Tuning a minibinder against a DUF427 domain

One lysine stood out on the target, a DUF427 domain-containing protein from Pseudomonadota. It projected from a strand toward the first helix of a 75-residue minibinder, offering a hydrocarbon stem to pack against and a charged tip to pair with. The structures and binding effects described here were all predicted by a model, and experiments might tell a different story.

The target sequence: MSKSPGHQQWPEHKVQEQHLDQRVQVEINDEVVTESNDVIKVDEDHCPSRYYFPRSDVRMDKLEQSPATTKCPFKGAAHYYHLNLGDKKFEDAVWTYEEPYEEHRELKDRLAFYDDKFPDIHIELGYQE

The starting binder: QPSPKREMERFMLAAKMQVEDILDGKVPYENVKVHPNFKYSQSDFEIFYKVYVKLKAEGLSEKEIFAEAEKEILK

Structure prediction before any mutation:
Amino acid sequence: MSKSPGHQQWPEHKVQEQHLDQRVQVEINDEVVTESNDVIKVDEDHCPSRYYFPRSDVRMDKLEQSPATTKCPFKGAAHYYHLNLGDKKFEDAVWTYEEPYEEHRELKDRLAFYDDKFPDIHIELGYQE
Amino acid sequence: QPSPKREMERFMLAAKMQVEDILDGKVPYENVKVHPNFKYSQSDFEIFYKVYVKLKAEGLSEKEIFAEAEKEILK
């Protein structure tokens, strides 16, 4: 597992991971896609907060693999899924790091939702159980 | 401290790594997208790609290539 080139070049750039003690829910058009007590919140300098869910808590049957890939210099190569819900398709709305850099190994295979691009995706924190 | 220059440098490091993956045959050009956390567009990546490929072939250093790519993106 490689060290992050981004963290090596800019050690002051923060990418902070926090295991949340809260239940986190993702709703899309009033349908719950995931609900988890095992969420990692990532706060990266100058970026929106991202919430990383374990696959076991996500409706994987709603995800269709995409050929799209991106690169984060701090976290690694991201791979994408389309999110299919009823007759709606949210293209490349979910991503994962299959081989994150060493500093972010806990994000491996977790799923994040592109809620800033798709306003129908709502991430809600703080549900009491 | 938000810094437009720092954000461009982060984008260009990621873009360079993506260009190298394309040239090494690891991923097709058409599958490469700009990461959601960057504020730069796919057309900014296309500019970077063209500059990087051309100037790398001419033997310029990474620093020189990044300077020219930044200039072209900000036009």

That lysine was Lys71. The binder's first helix also covered target Trp10, Pro73 and Phe74, while the following loop ran along target Thr69 to Cys72. Each round mutated the best binder so far, called the parent.

Round 1 made p.Asp21Ser, and predicted affinity was lower. Asp21, on the binder's first helix, had formed a salt bridge with target Lys71. The short, neutral serine found no lasting partner, so losing the charge pair was the likely cost.

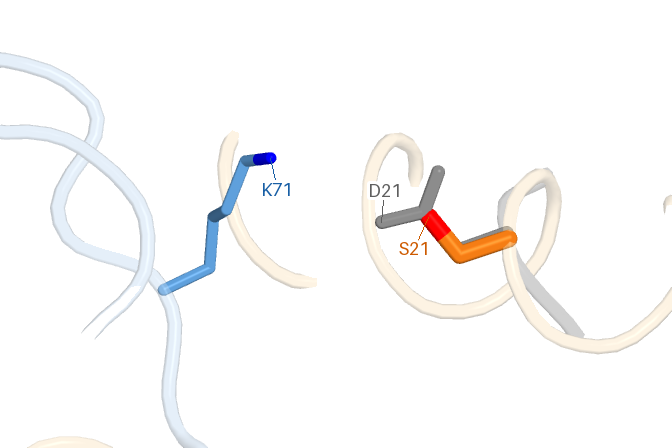
Binder p.Asp21Ser beside target Lys71, with the old side chain in gray, the new one in orange and the target in blue. Throughout, dashed lines are the polar contacts of just the one model drawn; the text counts only contacts that most of the models share.

In round 2, p.Gln18Tyr came out far behind in the prediction. The helix's glutamine had rested against target Lys71, and with tyrosine the binder could not be placed reliably. The rigid ring may have been too bulky there.

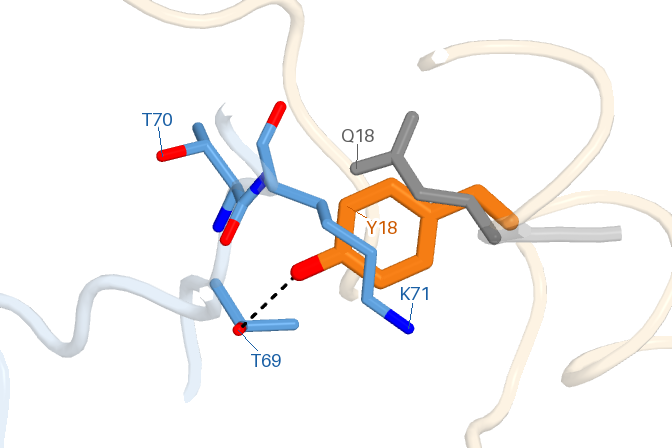
Binder p.Gln18Tyr with target Thr69, Thr70 and Lys71.

Round 3 tried p.Arg10Gln, which was computed to be favorable. In the first helix, arginine had touched target Trp10, His13 and Phe74 and formed a salt bridge with Glu44. Glutamine gave up the bridge but stayed against Trp10 and Phe74, perhaps because a smaller, neutral side chain was easier to bury beside those rings. This design became the parent.

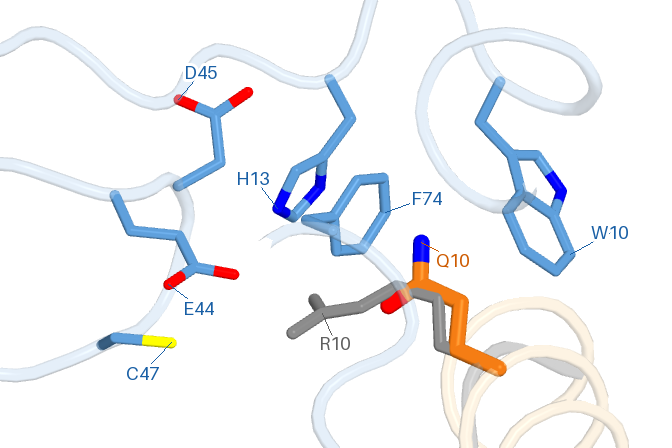
Binder p.Arg10Gln among target Trp10, His13, Glu44 and Phe74.

Round 4 paired p.Lys16Met/p.Tyr49His and left predicted affinity about the same. These positions, in the binder's first and second helices, had no persistent contact with the target before or after. Neither mutation was kept.

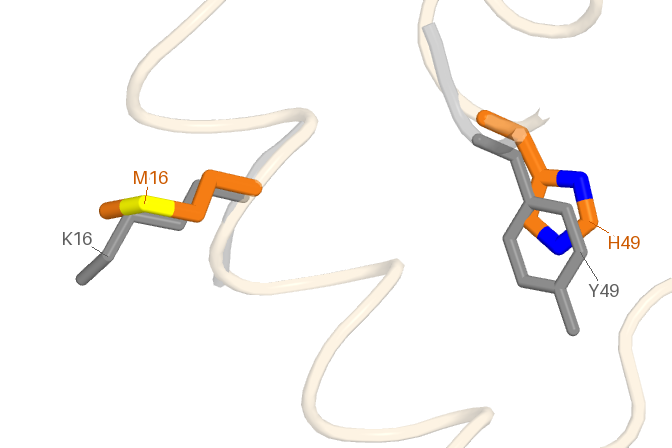
Binder p.Lys16Met/p.Tyr49His, with no target residue near enough to draw.

The calculation strongly disfavored p.Asp21Gly in round 5. No dependable bound arrangement emerged. Like serine, glycine removed the charge facing target Lys71, and its flexibility may also have loosened the helix.

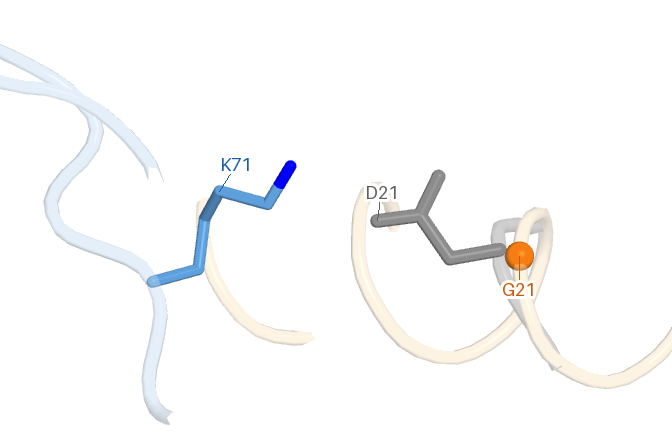
Binder p.Asp21Gly overlaid on the parent's pose, beside target Lys71.

With p.Arg6Lys/p.Val32Lys in round 6, predicted affinity was much lower. Binder Arg6 had lain against target Trp10 and formed a salt bridge with Glu12, while Val32 in the binder's loop only grazed target Thr69. The variant's placement was too uncertain to read contacts from, and neither mutation could be blamed alone.

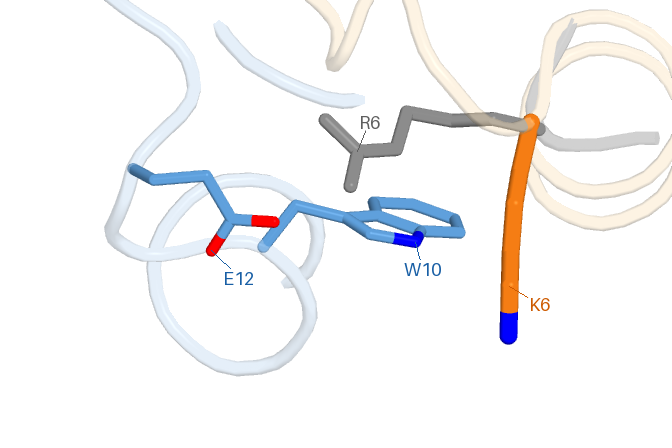
Binder p.Arg6Lys overlaid on the parent's pose, with target Trp10 and Glu12.

Round 7, p.Pro2Asn/p.Lys33Thr, was computed to be unfavorable. Near the binder's N-terminus, asparagine kept proline's packing against target His46 and added a hydrogen bond involving the backbone. In the loop, threonine preserved the backbone hydrogen bond to target Thr69. These contacts did not explain the decline.

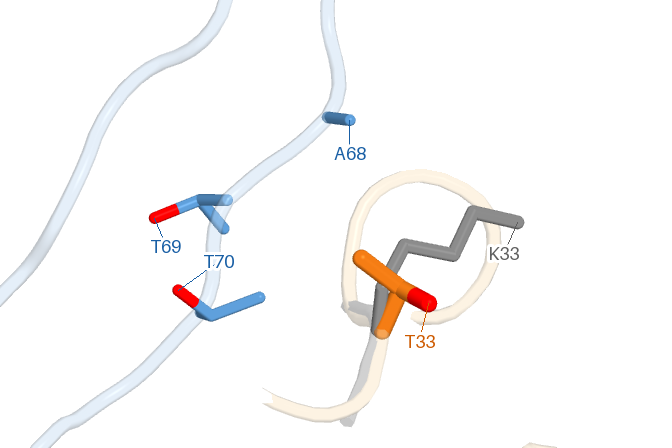
Binder p.Lys33Thr alongside target Ala68, Thr69 and Thr70.

In round 8, p.Val32Gln came out roughly level with the parent in the prediction. Glutamine, like valine, only brushed target Thr69. Binder Met17 and Val27 picked up contacts with target Pro5 and Thr69, respectively, to no evident benefit, and the parent stayed.

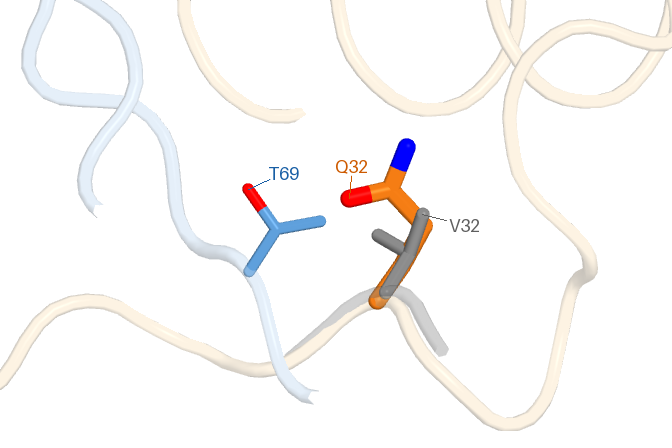
Binder p.Val32Gln near target Thr69.

Round 9 introduced p.Pro2Glu/p.Lys33Arg, and predicted affinity was higher. Glutamate let go of target His46, which instead formed a hydrogen bond with binder Ser3. Arginine kept the backbone bond to target Thr69. The new Ser3 contact may have helped, but the two mutations were not tested separately. Both were carried into the new parent.

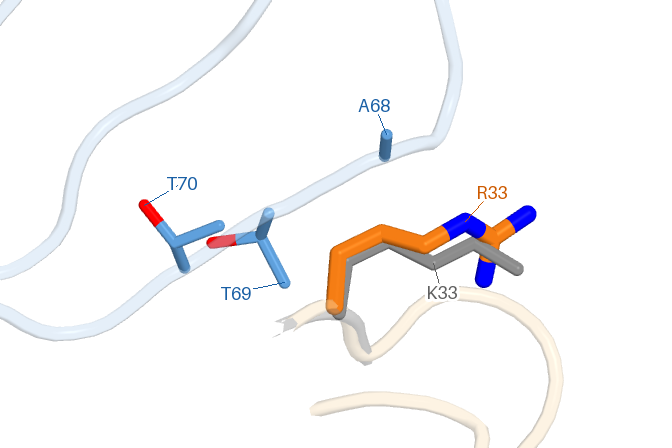
Binder p.Lys33Arg alongside target Ala68, Thr69 and Thr70.

Round 10's p.Val34Ile was disfavored by the calculation. Valine and isoleucine both made only glancing contact with target Thr70 from the binder's loop, leaving the cost of the extra carbon unexplained.

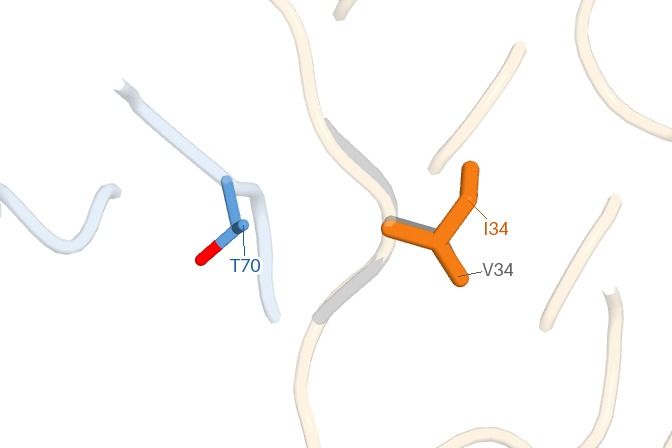
Binder p.Val34Ile near target Thr70.

In round 11, p.Ala14Met was computed to be highly unfavorable. Both side chains sat against target Lys71 and Pro73. Alanine probably let the helix approach closely, whereas methionine needed more room and reached no new partner.

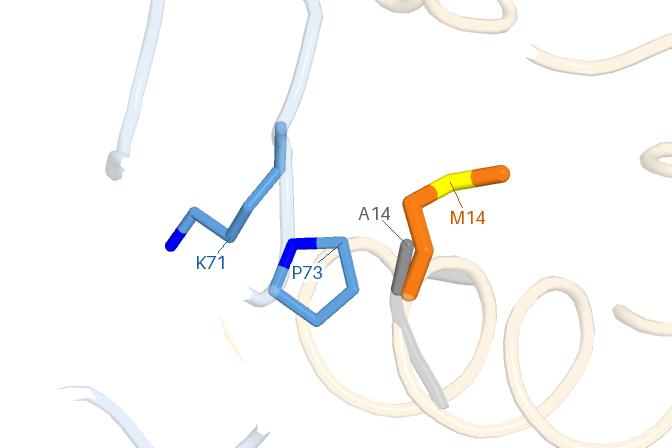
Binder p.Ala14Met with target Lys71 and Pro73.

Round 12 combined p.Glu9Ile/p.Gln10Asn and fell far behind in the prediction. Isoleucine retained glutamate's packing against target Trp10 and also reached Gln9. Binder Gln10 had a hydrogen bond to target His13 in this parent; asparagine bonded to Trp10 instead, still touching it and Phe74. Among other shifts, binder Ser3 lost its bond to target His46, and binder Leu13 traded target Pro5 for Gln9, suggesting that the helix had settled differently.

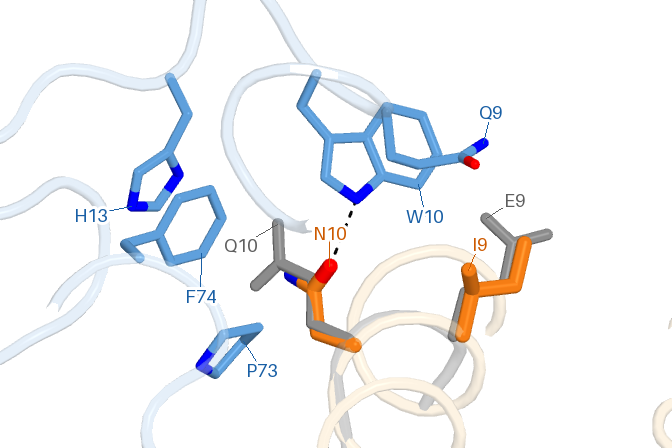
Binder p.Glu9Ile/p.Gln10Asn with target Gln9, Trp10, His13 and Phe74.

Predicted affinity was much lower for p.Arg33Leu/p.His35Val in round 13. Leucine held the backbone bond to target Thr69 and added packing against Ala68. The loop's histidine had lain along target Thr70, Lys71 and Cys72 and hydrogen-bonded to Tyr97, but valine reached only Lys71. Binder Ser3, Ala14 and Pro36 also lost contacts. Removing the histidine was a plausible cause, though it was not isolated.

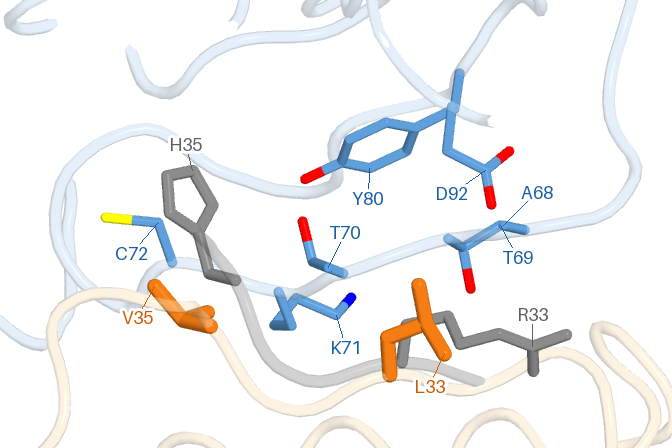
Binder p.Arg33Leu/p.His35Val with target Ala68 through Cys72 and Tyr80.

Round 14, p.Ser3Gln/p.Asn37Ser, was computed to be about neutral. Glutamine kept the hydrogen bond to target His46 and packed against it too. In the loop, serine lost asparagine's hydrogen bonds to target Glu44 and Arg50 and scarcely reached Cys47. Those bonds may have been worth little, or the mutations may have offset each other. The parent was retained.

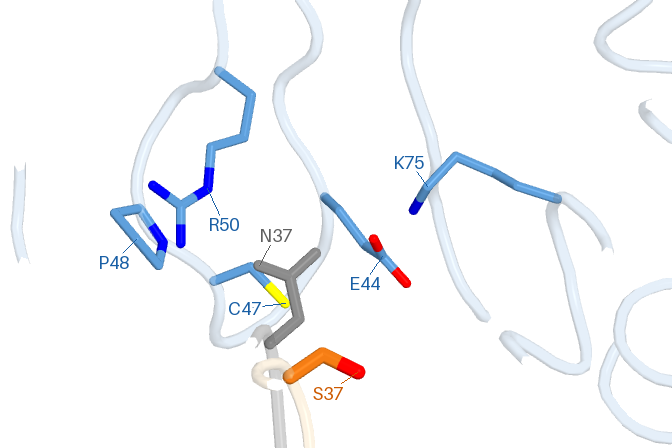
Binder p.Asn37Ser with target Glu44, Cys47 and Arg50.

Round 15 tested p.Gln10Asn alone, and it came out behind in the prediction. The shorter amide again bonded to target Trp10 instead of His13, and now packed only against Phe74. Binder Arg6 and Leu13 lost packing against target Glu12 and Trp10, respectively. Glutamine's reach seemed to suit this spot, and the steeper drop in round 12 suggested that p.Glu9Ile had added to the cost there.

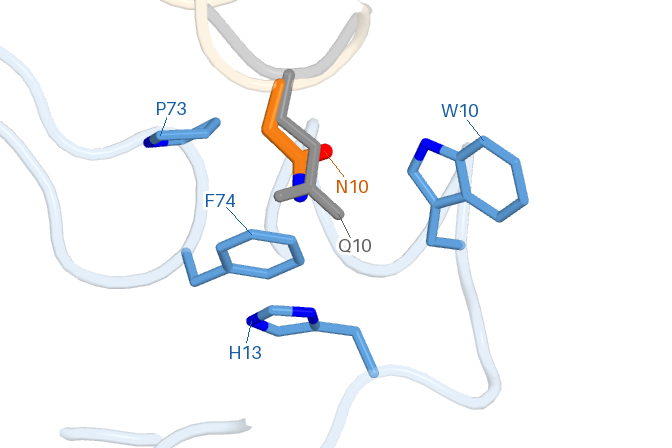
Binder p.Gln10Asn among target Trp10, His13, Pro73 and Phe74.

In round 16, p.Gln18Phe/p.His35Gln was strongly disfavored by the calculation. Phenylalanine extended the helix's contact from target Lys71 to Thr69 and Thr70, but the loop's new glutamine touched only target Cys72 and made no bond to Tyr97. Nearby, binder Pro36 parted from target Tyr80, and binder Asn37 lost its bond to target Glu44. The loop's losses echoed round 13, but an aromatic ring at position 18 had also fared poorly in round 2, so either mutation could have contributed.

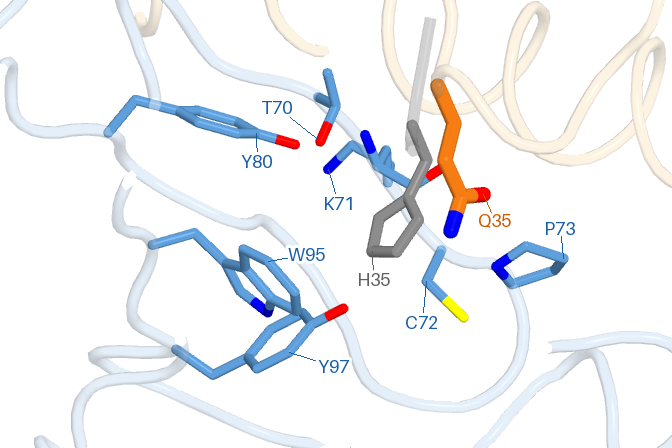
Binder p.His35Gln with target Thr70, Lys71, Cys72, Tyr80 and Tyr97.

The best design overall was the parent from round 9, carrying p.Pro2Glu/p.Arg10Gln/p.Lys33Arg. Its predicted affinity was much higher than the starting binder's, and its interface was modelled with confidence.

The final binder: QESPKREMEQFMLAAKMQVEDILDGKVPYENVRVHPNFKYSQSDFEIFYKVYVKLKAEGLSEKEIFAEAEKEILK

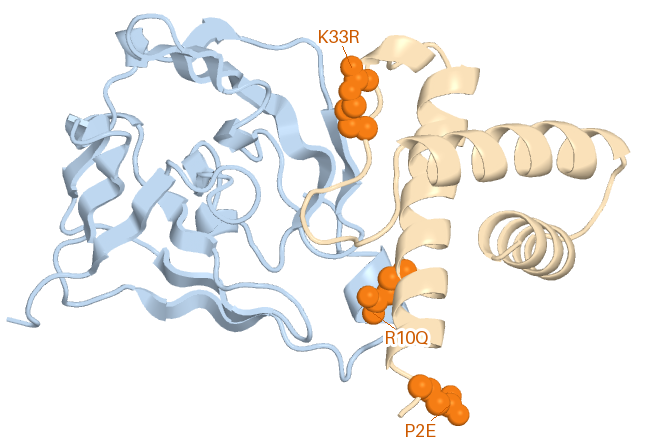
The whole final complex, with the target in pale blue, the binder in pale orange and side chains that differ from the start as orange spheres.

Against this target, the predictions favored a helix that met Lys71 with an acidic side chain at binder position 21, a small one at 14 and glutamine at 18. At binder position 10, they preferred glutamine to both arginine and asparagine: it was neutral beside target Trp10 and Phe74, yet long enough to bond with His13. Binder Arg6, Glu9 and Leu13 completed the packing around target Trp10, and binder Glu2 and Arg33 were favored as a pair.

In the binder's loop, the favored design held target Thr69 through the backbones of residues 31 and 33, kept Val34, and used His35 to reach target Tyr97, with binder Pro36 against target Tyr80, Trp95 and Tyr114. The predictions argued against removing the binder's charge at 21, adding bulk at 14 or 34, or putting an aromatic ring at 18. Replacing binder Arg6, Glu9 or His35 also looked risky, though that evidence came only from paired mutations.